Engineer: The target is a DUF3806 domain-containing protein from Pseudomonadota.

Target sequence: MTDVWNTKADALKAAIAADMSKALGREPISDDAVYESLICSSVDHLATYAGDDFAKLTRNEQQGIVSTLLHRLKPDDGIELHMVGSAPVWLRVVPAVDGRLPSDRPNNGWRYVRLDTITEVIPEVAIGTGDDPDEWQYMLSITAGDKKYHPTAVRFRGSAVNAPLGRLLRLVAERVVARELPAVGSFAGQGARQ

Starting minibinder sequence: MRPRARITIDAAALAGVSLDDGSAERLDPEVVERVARRIVRRSGARDVRVLRVNVWRVADERAYRLNVRVDGRPRAYLAHVRA

The two are predicted to dock like this:
Amino acid sequence: MTDVWNTKADALKAAIAADMSKALGREPISDDAVYESLICSSVDHLATYAGDDFAKLTRNEQQGIVSTLLHRLKPDDGIELHMVGSAPVWLRVVPAVDGRLPSDRPNNGWRYVRLDTITEVIPEVAIGTGDDPDEWQYMLSITAGDKKYHPTAVRFRGSAVNAPLGRLLRLVAERVVARELPAVGSFAGQGARQ
Amino acid sequence: MRPRARITIDAAALAGVSLDDGSAERLDPEVVERVARRIVRRSGARDVRVLRVNVWRVADERAYRLNVRVDGRPRAYLAHVRA
Repeated sequence: MTDVWNTKADALKAAIAADMSKALGREPISDDAVYESLICSSVDHLATYAGDDFAKLTRNEQQGIVSTLLHRLKPDDGIELHMVGSAPVWLRVVPAVDGRLPSDRPNNGWRYVRLDTITEVIPEVAIGTGDDPDEWQYMLSITAGDKKYHPTAVRFRGSAVNAPLGRLLRLVAERVVARELPAVGSFAGQGARQ
Repeated sequence: MRPRARITIDAAALAGVSLDDGSAERLDPEVVERVARRIVRRSGARDVRVLRVNVWRVADERAYRLNVRVDGRPRAYLAHVRA
């Protein structure tokens, strides 16, 4: 079973890379670029170019292949996107509790939220000694449905937070009709746009 | 504007780093100060020191992540900036 899914995932990866290479006019296509394309795709869109073997599979089989590829290509940052239905539109999260760091324990209440319910992505400093942000440790939070969650239990040292933060911001922007950056804290709502 | 708060910007903060492609982007200190004033208004801080700024594009706007000390405490703030 796992070997069959890995073979089909290899074929899907190659198809995505070929499509991107054609669109961009270049090779090679990195695994990171394939991952970024995959998390923004739907099964229906993939079926248009991933070959007849993929297109004629059942939805459950297609979802299994995509999930296998997502798992293989995901960055080691603890952020997990999951396919429910035709596209990877759910983010694994755990409720944020004041004064507590998230843990990766199975019983920590991990659940899923839809990307289009996320209104804020919040970088937080967990440990910030000294005046060199490259030595600080960051954690990520998101707001969905007026509740705060952590999309990962990983703490990121310095610039290591940049890639996962940027990825979350792009995903949220692509799926949210109204683009809003988080307002941190309870302040009088000044629109300092100038 | 609340001119009572002290805002300082380290020189290193103005050599912003793009989160989109890792390139350096020299930042306008007037814009960085304006964003830091938002932190003052939102937090009531008396002293904000900007240590580093990271930049990326969110849709058709720019976003800054300011890595700061707010009354001595290390904080990060995310703010969008119109061009």

Analyst: All structures here are computed, and every effect on binding is judged from those predicted complexes rather than measured.

Engineer: Would ordering Ala76 to Pro give me a better binder than I have now?

Analyst: No, a worse one is predicted. Ala76, on the binder's fourth strand, grazes the target's Pro123, Val125 and Tyr138. With proline, no reliable binding pose emerges. Proline lacks a backbone amide hydrogen and restricts the chain, so it may distort the strand.

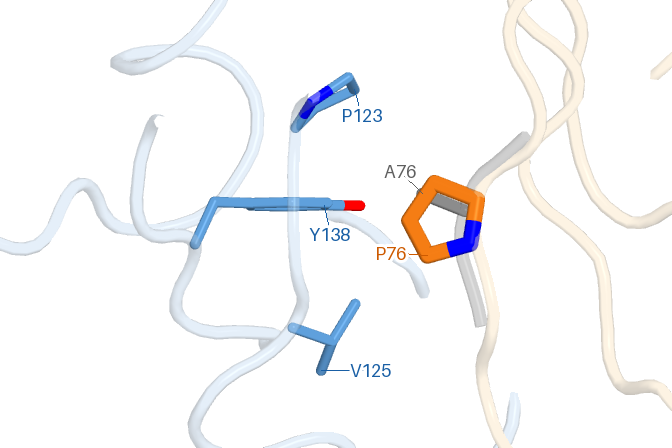
Ala76 to Pro near target Pro123, Val125 and Tyr138, with the old side chain gray, the new one orange and target residues blue. Dashes in these pictures mark polar contacts in a single prediction; the text goes by what most predictions agree on, which may be fewer bonds.

Engineer: Would Asp60 to Glu be a step backward for this binder?

Analyst: No, the prediction is more like standing still. The pose shifts, but neither acid makes steady contact with the target from this loop. The starting design stays.

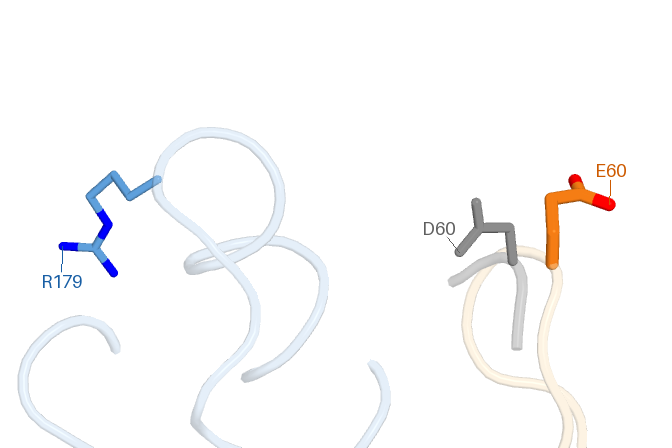
Asp60 to Glu, shown with target Arg179.

Engineer: Where does the variant with Leu19 to Asp and Asn67 to Phe land relative to the best design so far?

Analyst: Below it in predicted binding, with no dependable pose. The binder's loop residue Leu19 rests against target Asn162, while Asn67, on the third strand, touches target Pro133 and hydrogen-bonds to Tyr138. Phenylalanine cannot make that bond, but this pair alone cannot tell us which mutation hurts.

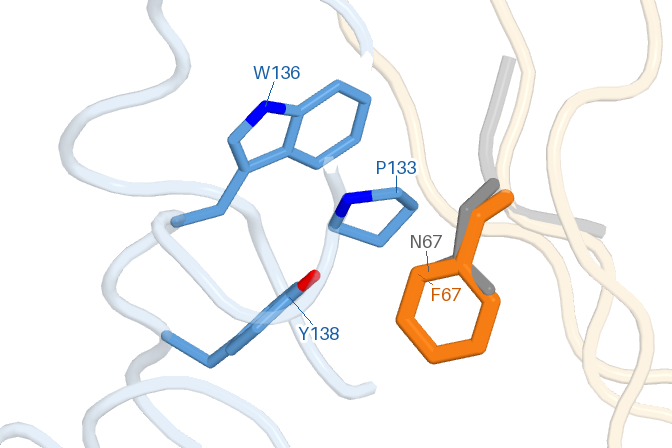
Asn67 to Phe beside target Pro133, Trp136 and Tyr138.

Engineer: Would combining Val58 to Ala with Arg69 to Phe give me a better binder?

Analyst: No, it is predicted to be worse, and its placement is uncertain. Val58, on the second strand, meets target Ala173. Arg69, on the third, hydrogen-bonds to the backbone of target Gly128 and Gly130 and forms a salt bridge with Asp131. Either the smaller side chain or the lost polar bonding could be responsible.

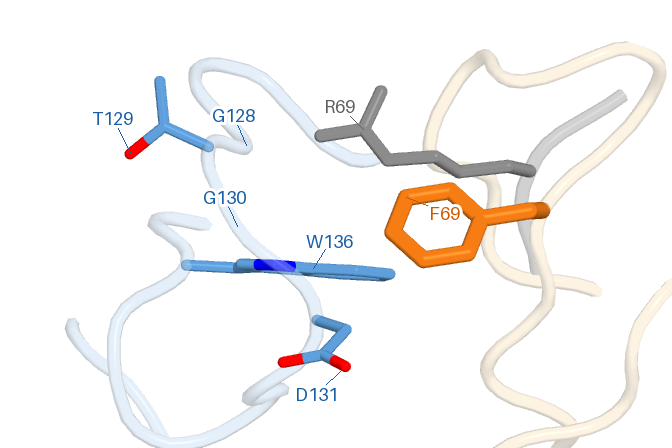
Arg69 to Phe beside target Gly128, Thr129, Gly130, Asp131 and Trp136.

Engineer: Would Pro74 to Phe be a step backward?

Analyst: Yes, modelled binding worsens. Pro74, on the fourth strand, nestles against the target's Val125, Gly128 and Trp136. Phenylalanine yields no trustworthy pose, perhaps because its larger ring does not fit or because the backbone needs proline's rigidity.

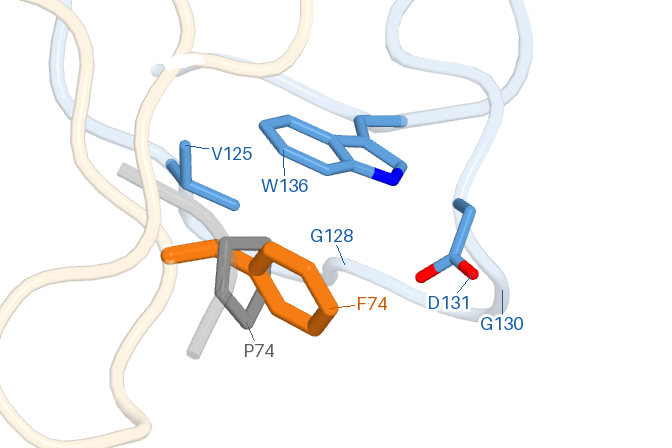
Pro74 to Phe among target Val125, Gly128, Gly130, Asp131 and Trp136.

Engineer: Where does Leu19 to Asp land on its own?

Analyst: Above the starting design in the predictions, so it becomes the best design so far. Asp19 gives up leucine's contact with target Asn162 and makes no steady replacement. The pose shifts, however, bringing the binder's Arg38 and Ile39 onto target Phe187 and its Val58 onto Leu169. The gain may come from that reseating. It also suggests that Phe67 was the trouble in the earlier pair.

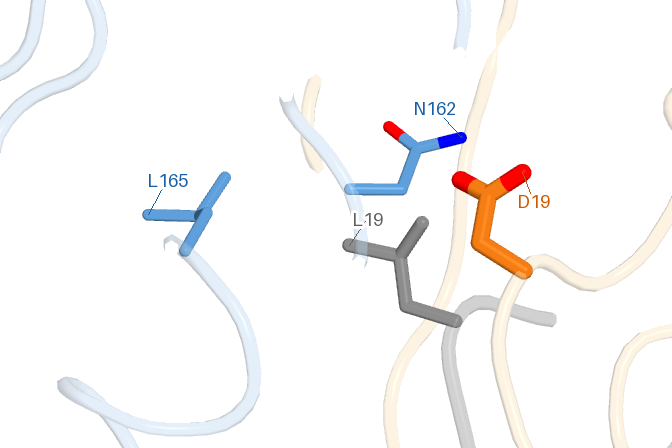
Leu19 to Asp near target Asn162 and Leu165.

Engineer: Would ordering Val35 to Ile with Asn67 to Arg improve on that?

Analyst: No, expect a far worse binder, with no credible pose. Val35, on the second helix, only brushes target Phe187, whereas Asn67 hydrogen-bonds to target Tyr138. A long, charged arginine seems the more disruptive change, though the pair does not separate them.

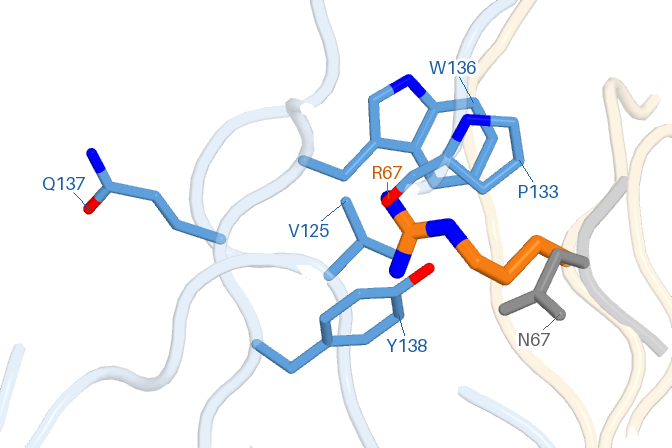
Asn67 to Arg, laid onto the earlier design's pose, with target Val125, Pro133, Trp136, Gln137 and Tyr138.

Engineer: Would Ala76 to Gln set the binder back?

Analyst: Yes, predicted binding worsens sharply. Ala76 now sits against target Pro123, and glutamine leaves the complex without a convincing arrangement. A longer, polar side chain probably has too little room there.

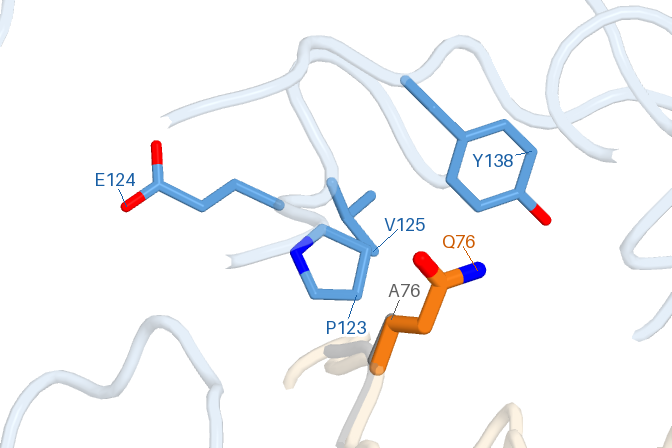
Ala76 to Gln beside target Pro123, Glu124, Val125 and Tyr138.

Engineer: Where does Ala76 to Leu land?

Analyst: Far below the best design so far, as computed. Leucine reaches beyond target Pro123 to Glu124, Val125 and Tyr138, but the pose shifts. Although the binder's Asn67 gains target Trp136, its Arg38 and Ile39 lose Phe187 and its Trp56 loses Gly166. The extra bulk seems to buy local contact at the expense of the overall fit.

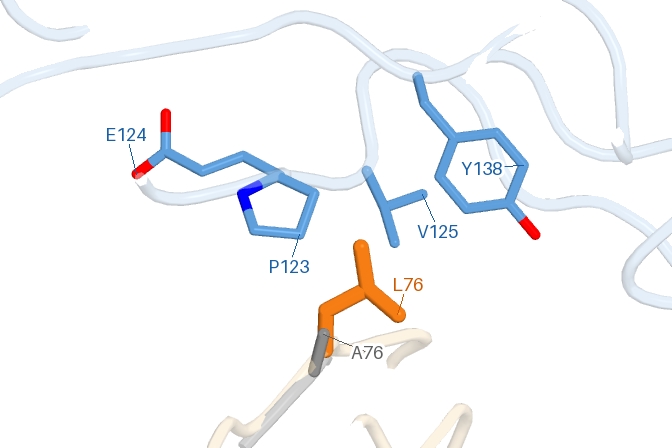
Ala76 to Leu, with the old binder laid onto the new pose, beside target Pro123, Glu124, Val125 and Tyr138.

Engineer: Would Asn67 to Arg alone give me a better binder?

Analyst: No, a far worse one is predicted, again without a reliable pose. Arginine is therefore enough to cause a drop without Ile35. Together with the phenylalanine result, this suggests that the space by target Pro133 and Tyr138 suits a short hydrogen-bonding side chain.

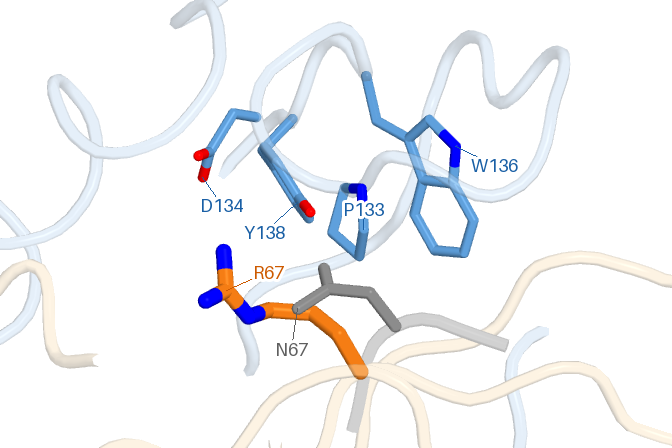
Asn67 to Arg near target Pro133, Asp134, Trp136 and Tyr138.

Engineer: Would Arg65 to Phe be a step backward?

Analyst: No, it is a large predicted step forward, and we carry it on. Arg65, on the third strand, touches target Pro123 and hydrogen-bonds to Asn162. Phenylalanine drops that bond but lies against Pro123, Tyr138, Val161 and Leu165. This largely hydrophobic patch probably suits an aromatic ring much better than a charge. The gain comes even though the binder's Arg38 and Ile39 lose target Phe187 and its Arg75 loses Gln190.

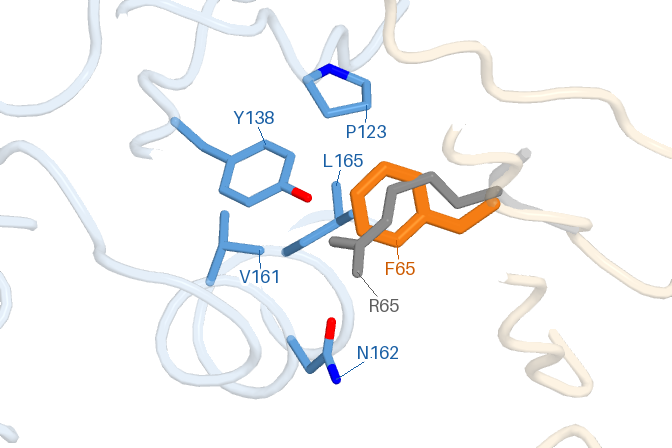
Arg65 to Phe among target Pro123, Tyr138, Val161, Asn162 and Leu165.

Engineer: Where does Ala76 to Trp land against that design?

Analyst: Far below it in the predictions. Alanine now fits against target Pro123 and Tyr138, and tryptophan gives no dependable pose. As with glutamine and leucine, crowding is the likely cause.

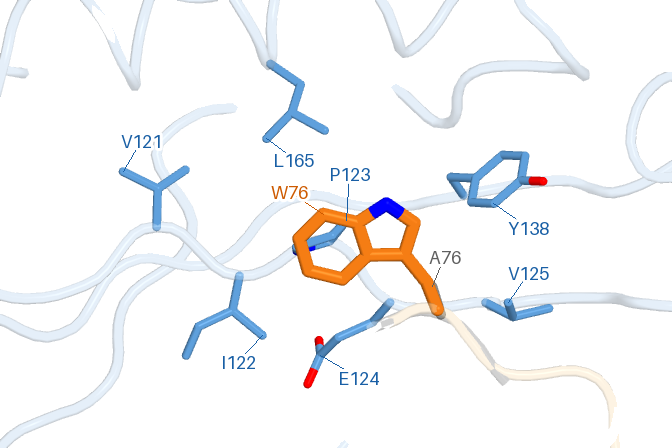
Ala76 to Trp, laid onto the earlier design's pose, with target Val121, Ile122, Pro123, Glu124, Val125, Tyr138 and Leu165.

Engineer: Would ordering Asp19 to Pro with Trp56 to His give me a better binder?

Analyst: Yes, a better one is predicted, and both mutations are kept. Pro19 restores the loop's contact with target Asn162. On the second strand, His56 retains tryptophan's packing along target Asn162, Leu165, Gly166 and Leu169 and adds a hydrogen bond to Asn162.

As the pose shifts, the binder's Asn54 also hydrogen-bonds to Asn162, Phe65 touches it, and Ala76 reaches target Glu124. Arg49 loses its packing on target Asp131, and Arg69 its bond to Gly128. Better pairing around Asn162 may explain the gain, but neither mutation can be credited alone.

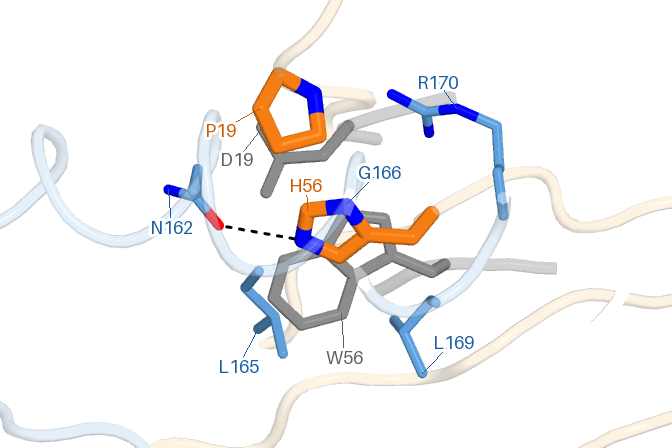
Trp56 to His and Asp19 to Pro near target Asn162, Leu165, Gly166, Leu169 and Arg170.

Engineer: Would Arg69 to Lys be a step backward?

Analyst: No, modelled binding holds about level, so arginine stays. Lysine preserves the hydrogen bond to target Gly130's backbone and the salt bridge with Asp131. It adds contact with Trp136, while the binder's Pro74 loses target Val125. The two bases appear to do much the same job.

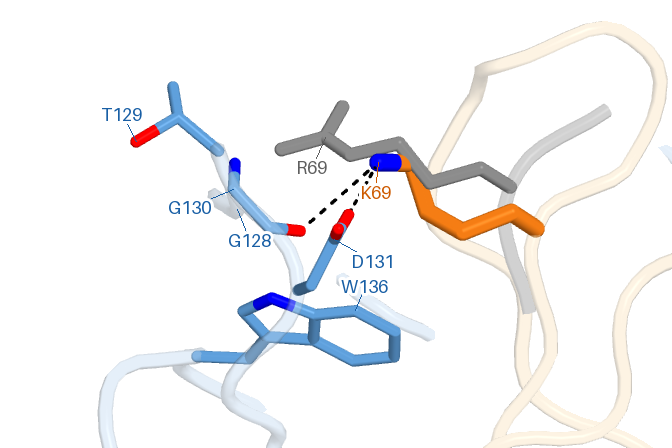
Arg69 to Lys beside target Gly128, Thr129, Gly130, Asp131 and Trp136.

Engineer: Where does Tyr77 to Trp land?

Analyst: On par in the predictions, and it is not adopted. Tyr77, on the fourth strand, lies against target Phe187 and Gly189, whereas tryptophan finds no steady contact. The pose shifts, and the binder's Asn67 stops packing against target Tyr138. The contacts do not explain why these losses cost so little.

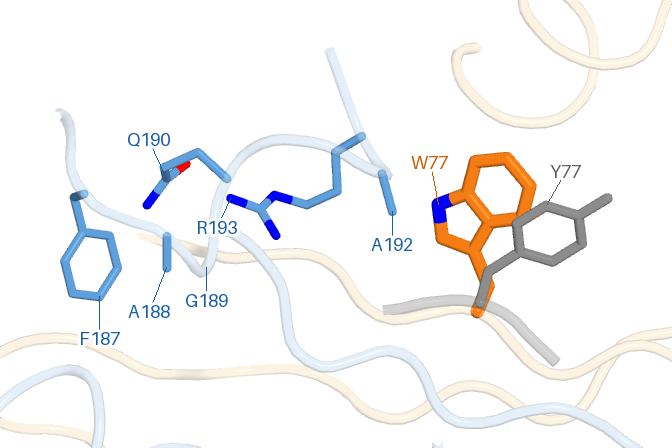
Tyr77 to Trp near target Phe187, Ala188, Gly189, Gln190, Ala192 and Arg193.

Engineer: Would Arg38 to Asn give me a better binder?

Analyst: No, an equivalent one is expected, so Arg38 remains. In the best design so far, this second-helix arginine hydrogen-bonds to target Val184's backbone and leans on Phe187. The shorter asparagine only skims Phe187, which suggests those contacts contribute little.

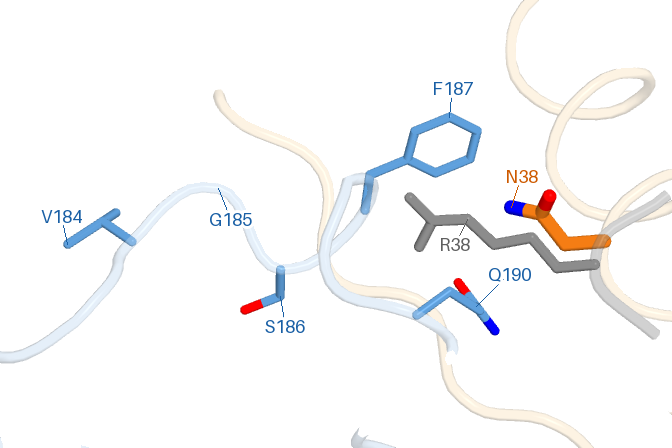
Arg38 to Asn near target Val184, Gly185, Ser186, Phe187 and Gln190.

Engineer: Would Arg69 to Tyr set the binder back?

Analyst: No, the prediction hardly changes, and we keep arginine. Tyrosine loses the salt bridge with target Asp131 but still hydrogen-bonds to Gly130's backbone, and it packs against Gly130 and Trp136. The pose shifts, with the binder's Phe65 losing target Asn162 and its Asn67 no longer packing against Tyr138. The charge therefore seems dispensable. Arginine, lysine and tyrosine share the backbone bond, which phenylalanine cannot make, though that earlier variant also changed Val58.

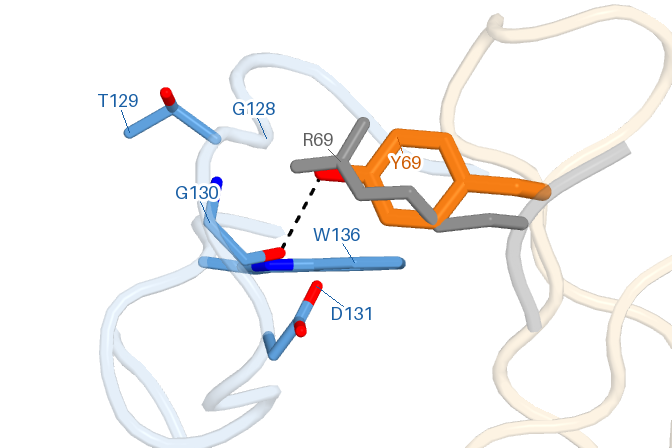
Arg69 to Tyr beside target Gly128, Thr129, Gly130, Asp131 and Trp136.

Engineer: Where does Phe65 to Gln land?

Analyst: Below the best design so far in predicted binding. Phenylalanine covers target Pro123, Tyr138, Val161, Asn162 and Leu165, while glutamine keeps only Leu165. The binder's His56 also loses its bond to Asn162 and its Ala76 loses target Glu124, although its Arg42 gains a hydrogen bond to target Phe187's backbone. Like arginine, glutamine seems a poor match for this hydrophobic patch.

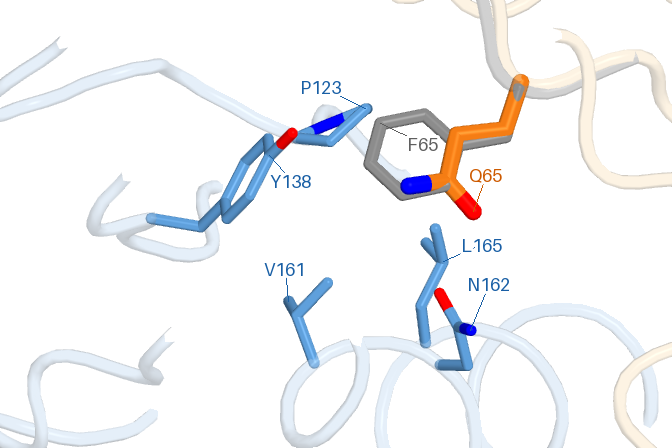
Phe65 to Gln among target Pro123, Tyr138, Val161, Asn162 and Leu165.

Engineer: Which design is best overall?

Analyst: The one carrying Leu19 to Pro, by way of Asp, along with Trp56 to His and Arg65 to Phe. It is predicted to bind far better than the start, with a confidently modelled interface.

Final sequence: MRPRARITIDAAALAGVSPDDGSAERLDPEVVERVARRIVRRSGARDVRVLRVNVHRVADERAYFLNVRVDGRPRAYLAHVRA

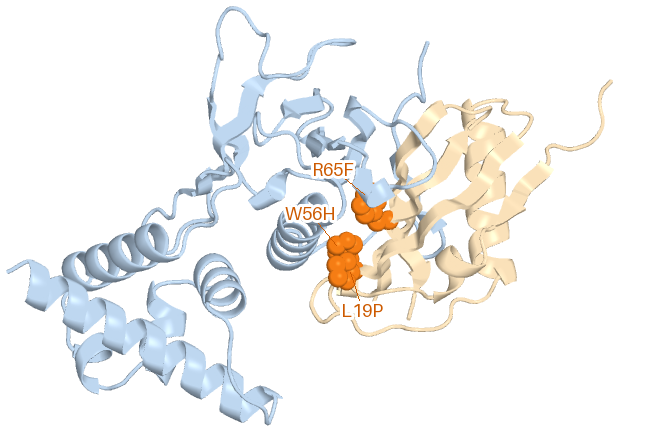
The whole final complex, with the target pale blue, the binder pale orange and side chains that differ from the start as orange spheres.

Engineer: What does this target want from a binder?

Analyst: The predictions most clearly favor an aromatic, nonpolar side chain at binder position 65, covering target Pro123, Tyr138, Val161 and Leu165. Beside that patch, they favor His56 and Pro19 as a pair, with His56 and Asn54 hydrogen-bonding to target Asn162.

They also favor compact residues elsewhere on the strands: Ala76 against target Pro123, Pro74 against Val125 and Trp136, and Asn67 bonded to Tyr138. Binder position 69 accepts varied side chains that bond to target Gly130's backbone, while positions 38, 60 and 77 tolerate the substitutions tried.

The changes to avoid, by these predictions, are arginine or glutamine at 65, bulk at 67 or 74, and proline or larger side chains at 76. Added contacts there seem to be no help if they push the rest of the binder out of place.